Substitutions in a nanobody designed against a fish CHCH domain protein

The target is coiled-coil-helix-coiled-coil-helix domain-containing protein 7 from the fish Denticeps clupeoides. The site lies toward its C-terminus, across two helical stretches and the loops that follow them.

Target sequence: MMSAGATKVRNQDANPCIDESDASQKCLDRNSYDKAMCSAFFQRYKACRKYWHGVMIQRRRDGVTPDMPTAAEREQILTALGGKPY

Starting nanobody (VHH): QVQLQESGGGLVQAGGSLRLSCAASGSTFSTYRMGWYRQAPGKQRELVAVIYGEYTNYADSVKGRFTISRDNAKNTVYLQMDSLRPEDTAVYYCNALRIPTLSSNYWGQGTQVTVSS

Predicted starting complex, target first:
């Protein structure tokens, strides 16, 4: 039944790695499930998750709200780093 | 509270070198992401180089020619600029940003670099 399996609405503020997840999925779709060809995308997704988790922990320690940076705050951080550090 | 003072700018011939310095006061220097930006007349300010811990990154236009470094004991960030070109002519600004909070963002007054052809 279509309505019972509806895809959850994506929350960009709560999920910092939507782009990396989408890139991994596009790679799989384009390469007919050849996971070996997509390993770099999987590693990038893992590195993304690790990076923002570390930022979240430090913000929580410092009492900053929200602890996970919003999409706008994350863009500001990445711009200040000259790109993704993952 | 962090205060930033740039120095080392000046006039230099194309192909020459300059070393910019950014001295920081306020004691928590090592925890800040430090960046060099530049702004040429009529252009938007652009990130030139960044250092955060051991992470460094550069704008494509300066990669291989410029090197950012820091001396935490002296609370100073440097930008070594080699093989200078006329298009590197700009006011160079030092910037300190506390990444986790984004609430601590400090700028220096800038230092002029002019590269003659």
């Amino acid at each position: 039944m279509m309505s019972a399996g509806a895809t959850k609405v994506r929350n960009q503020d709560a999920n910092p790695c939507i782009d990396e997840s989408d890139a991994s999925q596009k790679c799989l779709d384009r390469n007919s499930y050849d996971k070996a060809m997509c390993s770099a995308f999987f590693q990038r997704y893992k590195a993304c998750r690790k990076y923002w988790h570390g930022v979240m922990i430090q913000r929580r320690r410092d009492g900053v709200t929200p602890d996970m940076p919003t999409a706008a705050e994350r863009e500001q951080i990445l711009t200040a780093l000259g790109g993704k550090p993952y | 509270q962090v205060q930033l003072q740039e120095s080392g700018g000046g006039l230099v011939q194309a192909g020459g070198s300059l070393r910019l310095s950014c001295a920081a006061s306020g004691s928590t220097f090592s925890t800040y992401r430090m960046g060099w930006y530049r702004q040429a007349p009529g252009k938007q300010r652009e990130l030139v180089a960044v250092i955060y811990g051991e992470y460094t990154n550069y704008a494509d236009s300066v990669k291989g020619r410029f090197t950012i470094s820091r001396d935490n004991a002296k609370n100073t960030v440097y930008l070594q600029m080699d093989s200078l070109r006329p298009e590197d002519t700009a006011v160079y600004y030092c910037n300190a940003l506390r990444i986790p909070t984004l609430s601590s963002n400090y700028w220096g007054q800038g230092t002029q670099v002019t590269v003659s052809s």

Nothing here is measured at the bench: every structure and outcome is a computed prediction. Residues are numbered sequentially along each chain, not by an antibody scheme. All substitutions are in the binder, and each mutant is compared with the parent sequence, meaning the best design so far.

The first mutant is Y52Q+Y55F+N57S, all in CDR2. Tyr52 rests on target Leu81, Tyr55 lies against target Leu81 and Pro85, and Tyr55 and Asn57 hydrogen-bond to the target backbone at Leu81, with Asn57 also reaching Gly82. The mutant ranks better and becomes the parent sequence. Gln52 stays against Leu81 and adds a hydrogen bond to target Tyr51. Phe55 gives up its hydrogen bond but extends to target Lys84, while Ser57 keeps only the bond to Leu81. Binder Arg33 stops leaning on target Ala80. The new polar link and broader ring contact may outweigh these losses, though no substitution can be credited individually.

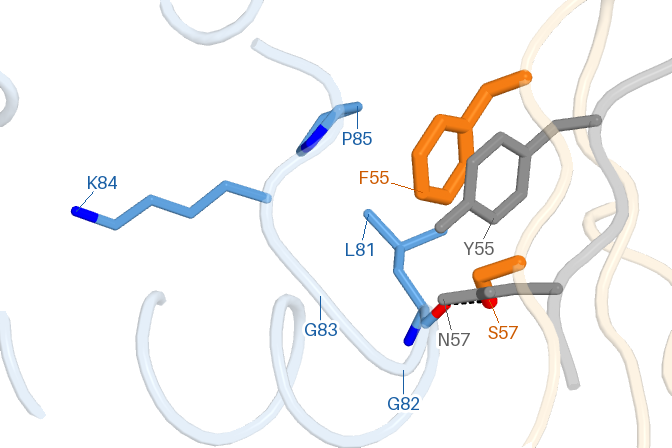
Y55F and N57S beside target Leu81 to Pro85, with old side chains gray, new ones orange and target residues blue. In every panel, a dashed line is a polar contact in that particular model; the text goes by what most predictions agree on, which may be fewer bonds.

In V50W+L97W+R98Q, Val50 of CDR2 starts against target Leu81. In CDR3, Leu97 grazes target Ala80 and Arg98 forms a salt bridge with target Asp62. The predicted loss is large, and no reliable binding arrangement emerges. Two bulky tryptophans may crowd the interface, but their effect cannot be separated from that of Gln98.

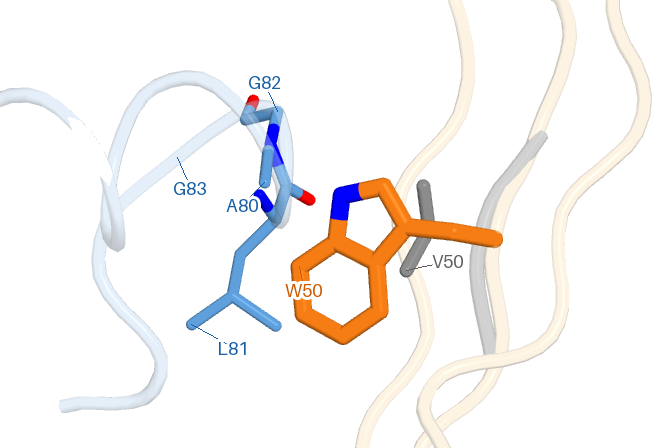
V50W on the parent's pose, near target Ala80 to Gly83.

F55Y+R98T+L102P alters the ring against target Leu81, Lys84 and Pro85, the salt bridge to target Asp62, and the CDR3 leucine that touches target Gln76 and Ile77. It ranks far worse, with its placement uncertain. Proline restricts the backbone and lacks leucine's reach, which is one possible cause.

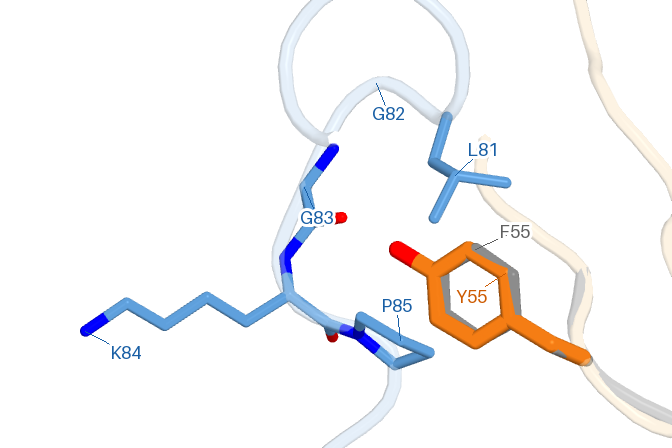
F55Y on the parent's pose, near target Leu81 to Pro85.

L102S changes only the leucine lying on target Gln76 and Ile77. Predicted affinity falls sharply, and the model cannot settle on a complex. Serine is small and polar, so the result suggests that nonpolar coverage of this helix matters greatly.

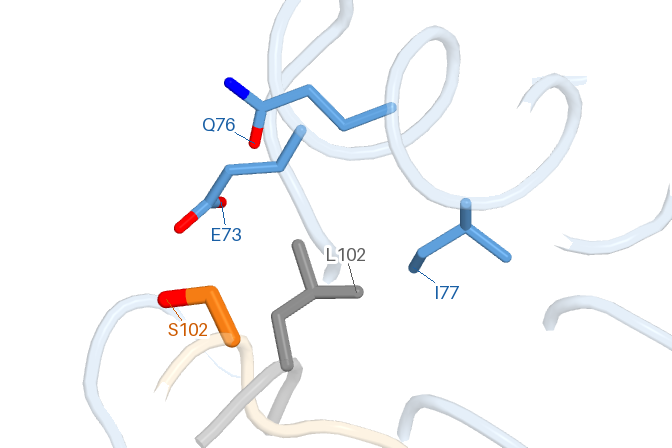
L102S on the parent's pose, near target Glu73, Gln76 and Ile77.

Next is S57D+R98Y+L102V. In the parent, Ser57 bonds to the backbone of target Leu81, Arg98 pairs with target Asp62, and Leu102 meets target Gln76 and Ile77. The combination is predicted to destabilize the complex greatly. Tyr98 hydrogen-bonds to target Gln58 and Asp62, and Val102 keeps leucine's partners, but Asp57 only brushes target Gly82. Binder Val50 loses target Leu81, and Phe55 loses target Lys84. Aspartate cannot normally donate a hydrogen bond to a backbone carbonyl, which may loosen CDR2.

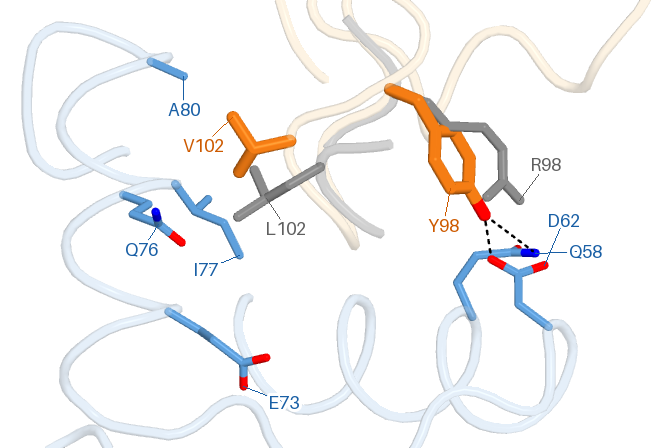
L102V and R98Y with target Gln58, Asp62, Gln76 and Ile77.

F55S replaces the ring that spans target Leu81, Lys84 and Pro85. Alone, it is predicted to be very harmful, leaving no dependable pose. Serine probably offers too little surface to cover this loop.

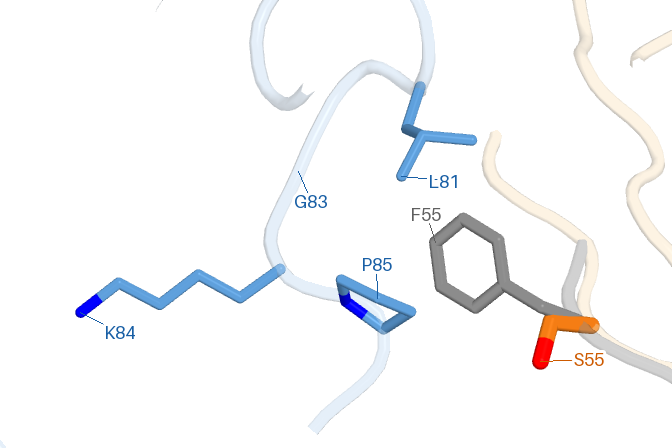
F55S on the parent's pose, near target Leu81, Lys84 and Pro85.

R33L+F55L+I99V involves all three CDRs. Arg33 in CDR1 bonds to the backbone of target Ala80 and lies against target Leu81, Phe55 covers the neighboring loop, and Ile99 touches target Ile77. This mutant ranks far worse and cannot be placed with confidence. All the new side chains are hydrophobic, but each is smaller and Leu33 cannot make arginine's hydrogen bond, so greasiness alone seems insufficient.

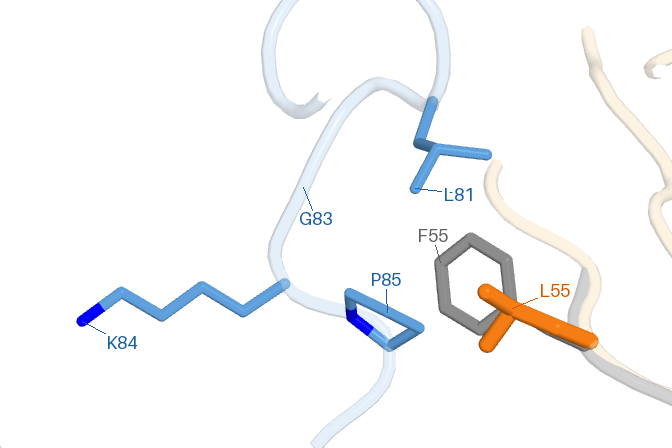
F55L on the parent's pose, near target Leu81, Lys84 and Pro85.

With F55Y+T101A+L102V, the contacts at stake are Phe55 on the target loop around Pro85, Thr101 on target Asp62 and Val64, and Leu102 on target Gln76 and Ile77. The result is a large predicted loss, without a trustworthy structure. Shortening adjacent CDR3 side chains may weaken their grip, although the added hydroxyl at 55 could also contribute.

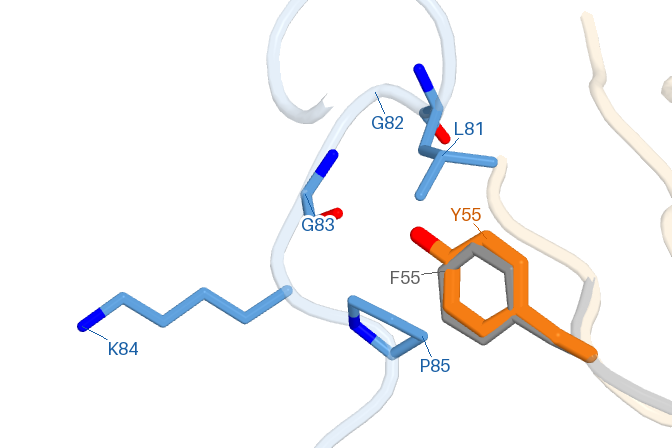
F55Y on the parent's pose, near target Leu81 to Pro85.

R33W+I99V+T101L replaces the arginine bonded to target Ala80, the isoleucine on target Ile77 and the threonine on target Asp62 and Val64. Predicted affinity drops steeply, and the binding mode is unresolved. Tryptophan may fit poorly in arginine's place, and leucine may be an awkward neighbor for charged Asp62.

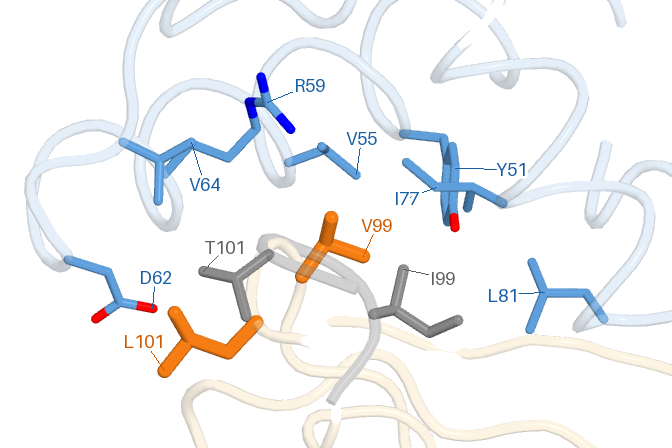
I99V and T101L among target Asp62, Val64, Ile77 and Leu81.

R33I isolates the CDR1 residue that bonds to the backbone of target Ala80 and rests on target Leu81. It ranks far worse. Ile33 still touches Leu81, but the hydrogen bond disappears and the nanobody shifts, bringing its Ile99 against target Val55. Arginine's polar tip likely fixes the binder's position, as a hydrocarbon side chain cannot.

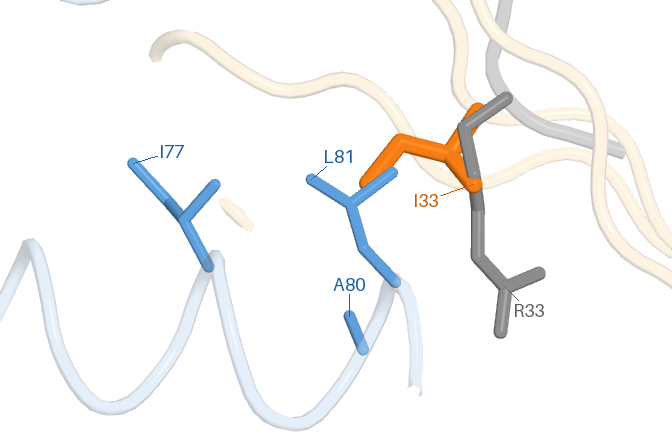
R33I beside target Ile77, Ala80 and Leu81.

R98K+I99F+T101H stays within CDR3, where Arg98 pairs with target Asp62, Ile99 meets target Ile77, and Thr101 touches target Asp62 and Val64. The set is predicted to be harmful, though less so than the preceding mutant. Phe99 spreads over target Ile77, Ala80 and Leu81, and His101 hydrogen-bonds to Asp62, but Lys98 finds no stable partner. The hydrogen bonds from binder Gln52 to target Tyr51 and from the binder's Pro100 backbone to target Arg59 also vanish. Larger side chains may gain local contact while displacing their neighbors.

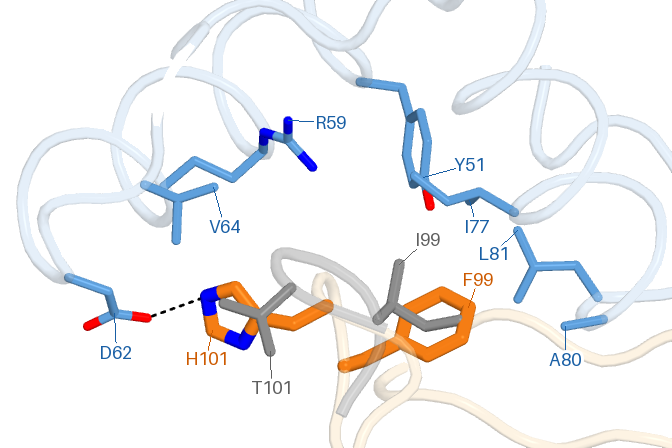
I99F and T101H among target Asp62, Val64, Ile77, Ala80 and Leu81.

F55A+T101S+L102V acts on the ring over target Leu81 and Pro85, the threonine beside target Val64 and the leucine on target Ile77. The complex is predicted to be strongly destabilized. The nanobody docks differently: Ala55 skims target Arg59, Val64 and Glu73, while Ser101 and Val102 hold no lasting contact. Trimming both CDRs probably leaves too little to define the original orientation.

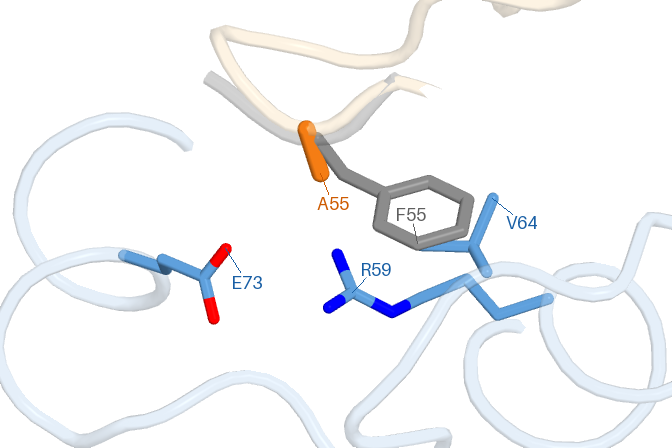
F55A with the two binders superimposed, near target Arg59, Val64 and Glu73.

In R33Y+S57R+P100Q, the original Arg33 and Ser57 bond to the target backbone at Ala80 and Leu81, respectively. Pro100 leans on target Gln58, and its backbone bonds to target Arg59. A large predicted loss follows, with no convincing pose. Disturbed backbone bonds or a more flexible CDR3 could each be responsible.

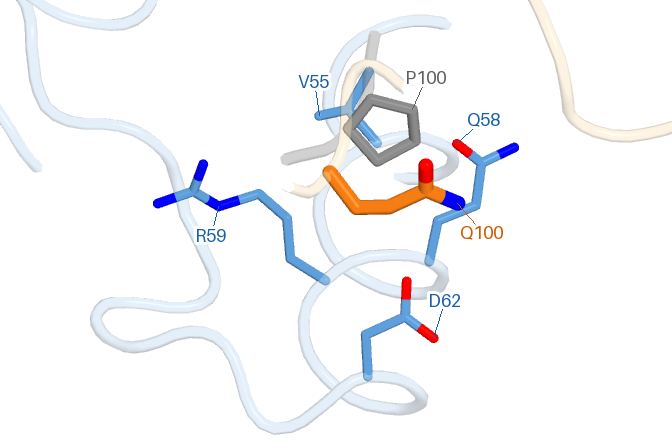
P100Q near target Val55, Gln58, Arg59 and Asp62.

L102H puts an imidazole ring where leucine contacts target Gln76 and Ile77. The mutant ranks far worse, and its position on the target is uncertain. Histidine has bulk but is flat and polar, so this spot appears to need leucine's shape and hydrophobicity as well as its size.

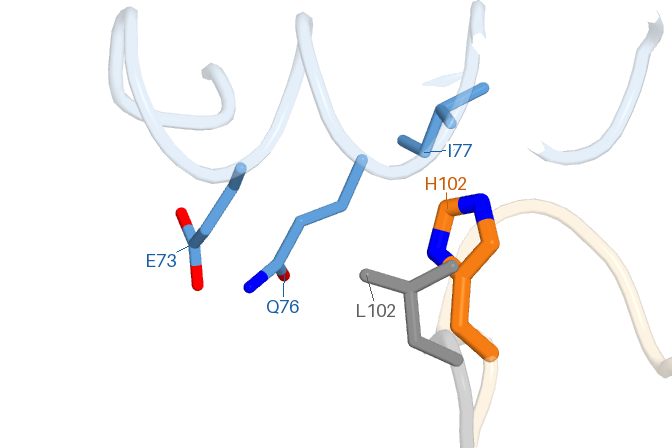
L102H on the parent's pose, near target Glu73, Gln76 and Ile77.

R98Y, by itself, replaces the arginine salt-bridged to target Asp62. Predicted affinity rises greatly, and this mutant becomes the parent sequence. Tyr98 lies against Asp62 and hydrogen-bonds to both it and target Gln58. Binder Thr31 now meets Gln58, Gln52 settles against target Tyr51, and Phe55 reaches target Gly83, while Ser57 moves its backbone bond from target Leu81 to Gly82. A rigid ring with a hydroxyl seems to seat the binder better than a flexible charge. The loss in S57D+R98Y+L102V therefore probably comes from one or both of its other substitutions.

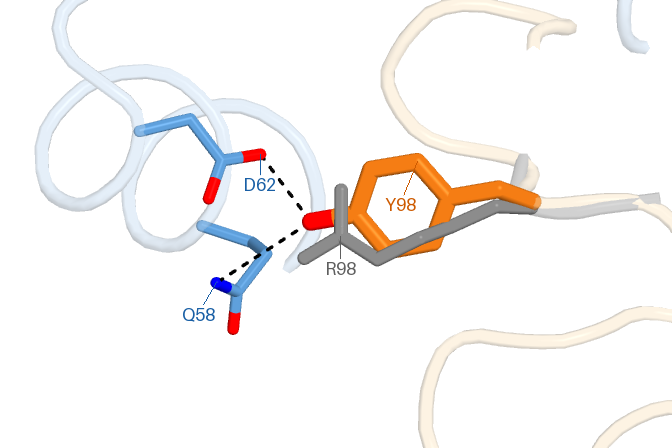
R98Y with target Gln58 and Asp62.

F55Y+S57Y+L102G starts from Phe55 on target Leu81 and Gly83 to Pro85, Ser57 bonded to target Gly82, and Leu102 on target Gln76 and Ile77. It is predicted to be very harmful. The binder shifts, with Tyr55 moving to target Lys50 and Tyr51 and bonding to the Pro85 backbone, Tyr57 meeting target Pro85 and Tyr86, and Gly102 scarcely making contact. Framework Tyr37 picks up target Leu81, but binder Val50 loses it and Arg33 loses its bond to target Ala80. The new contacts apparently cannot replace the old anchors.

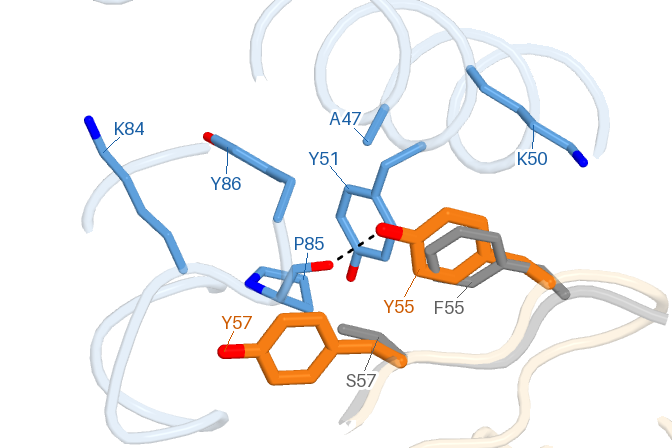
F55Y and S57Y with the two binders superimposed, near target Lys50, Tyr51, Pro85 and Tyr86.

L102G alone removes the side chain resting on target Gln76 and Ile77. The predicted loss is large, and no credible pose remains. Even with Tyr98 present, the interface seems to depend on this leucine, though glycine's flexibility may add to the cost.

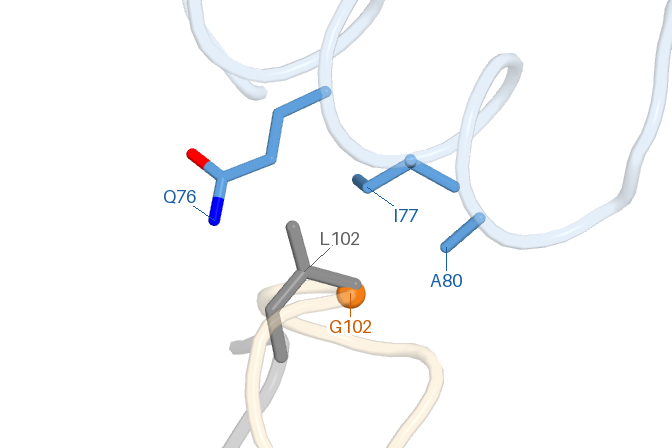
L102G on the parent's pose, near target Gln76, Ile77 and Ala80.

The best design overall is Y52Q+Y55F+N57S+R98Y, which ranks far better than the start and has a confidently predicted interface.

Final sequence: QVQLQESGGGLVQAGGSLRLSCAASGSTFSTYRMGWYRQAPGKQRELVAVIQGEFTSYADSVKGRFTISRDNAKNTVYLQMDSLRPEDTAVYYCNALYIPTLSSNYWGQGTQVTVSS

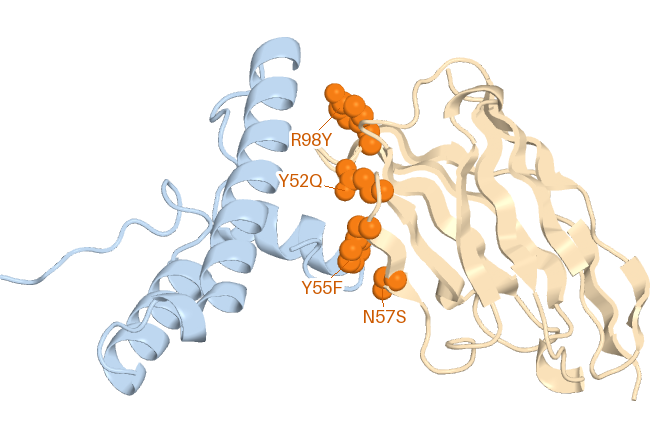
The final complex, with the target pale blue, the binder pale orange and side chains that differ from the start as orange spheres.

For this target, the predictions favor a binder that surrounds target Leu81, using Arg33, Val50, Gln52, Phe55 and Ile99. Single substitutions support arginine at 33 to bond to the target's Ala80 backbone, a large nonpolar side chain such as phenylalanine at 55 to cover its loop, leucine at 102 against its Gln76 and Ile77, and tyrosine at 98 to link its Gln58 and Asp62. The evidence for glutamine at 52, a small hydrogen-bond donor at 57, and Ile99, Pro100 and Thr101 is weaker, because these change only in combination. The predictions disfavor small or polar residues at 102, serine at 55, and a purely hydrophobic residue at 33. Added bulk also warrants caution wherever it costs an existing hydrogen bond or moves the binder off its anchors.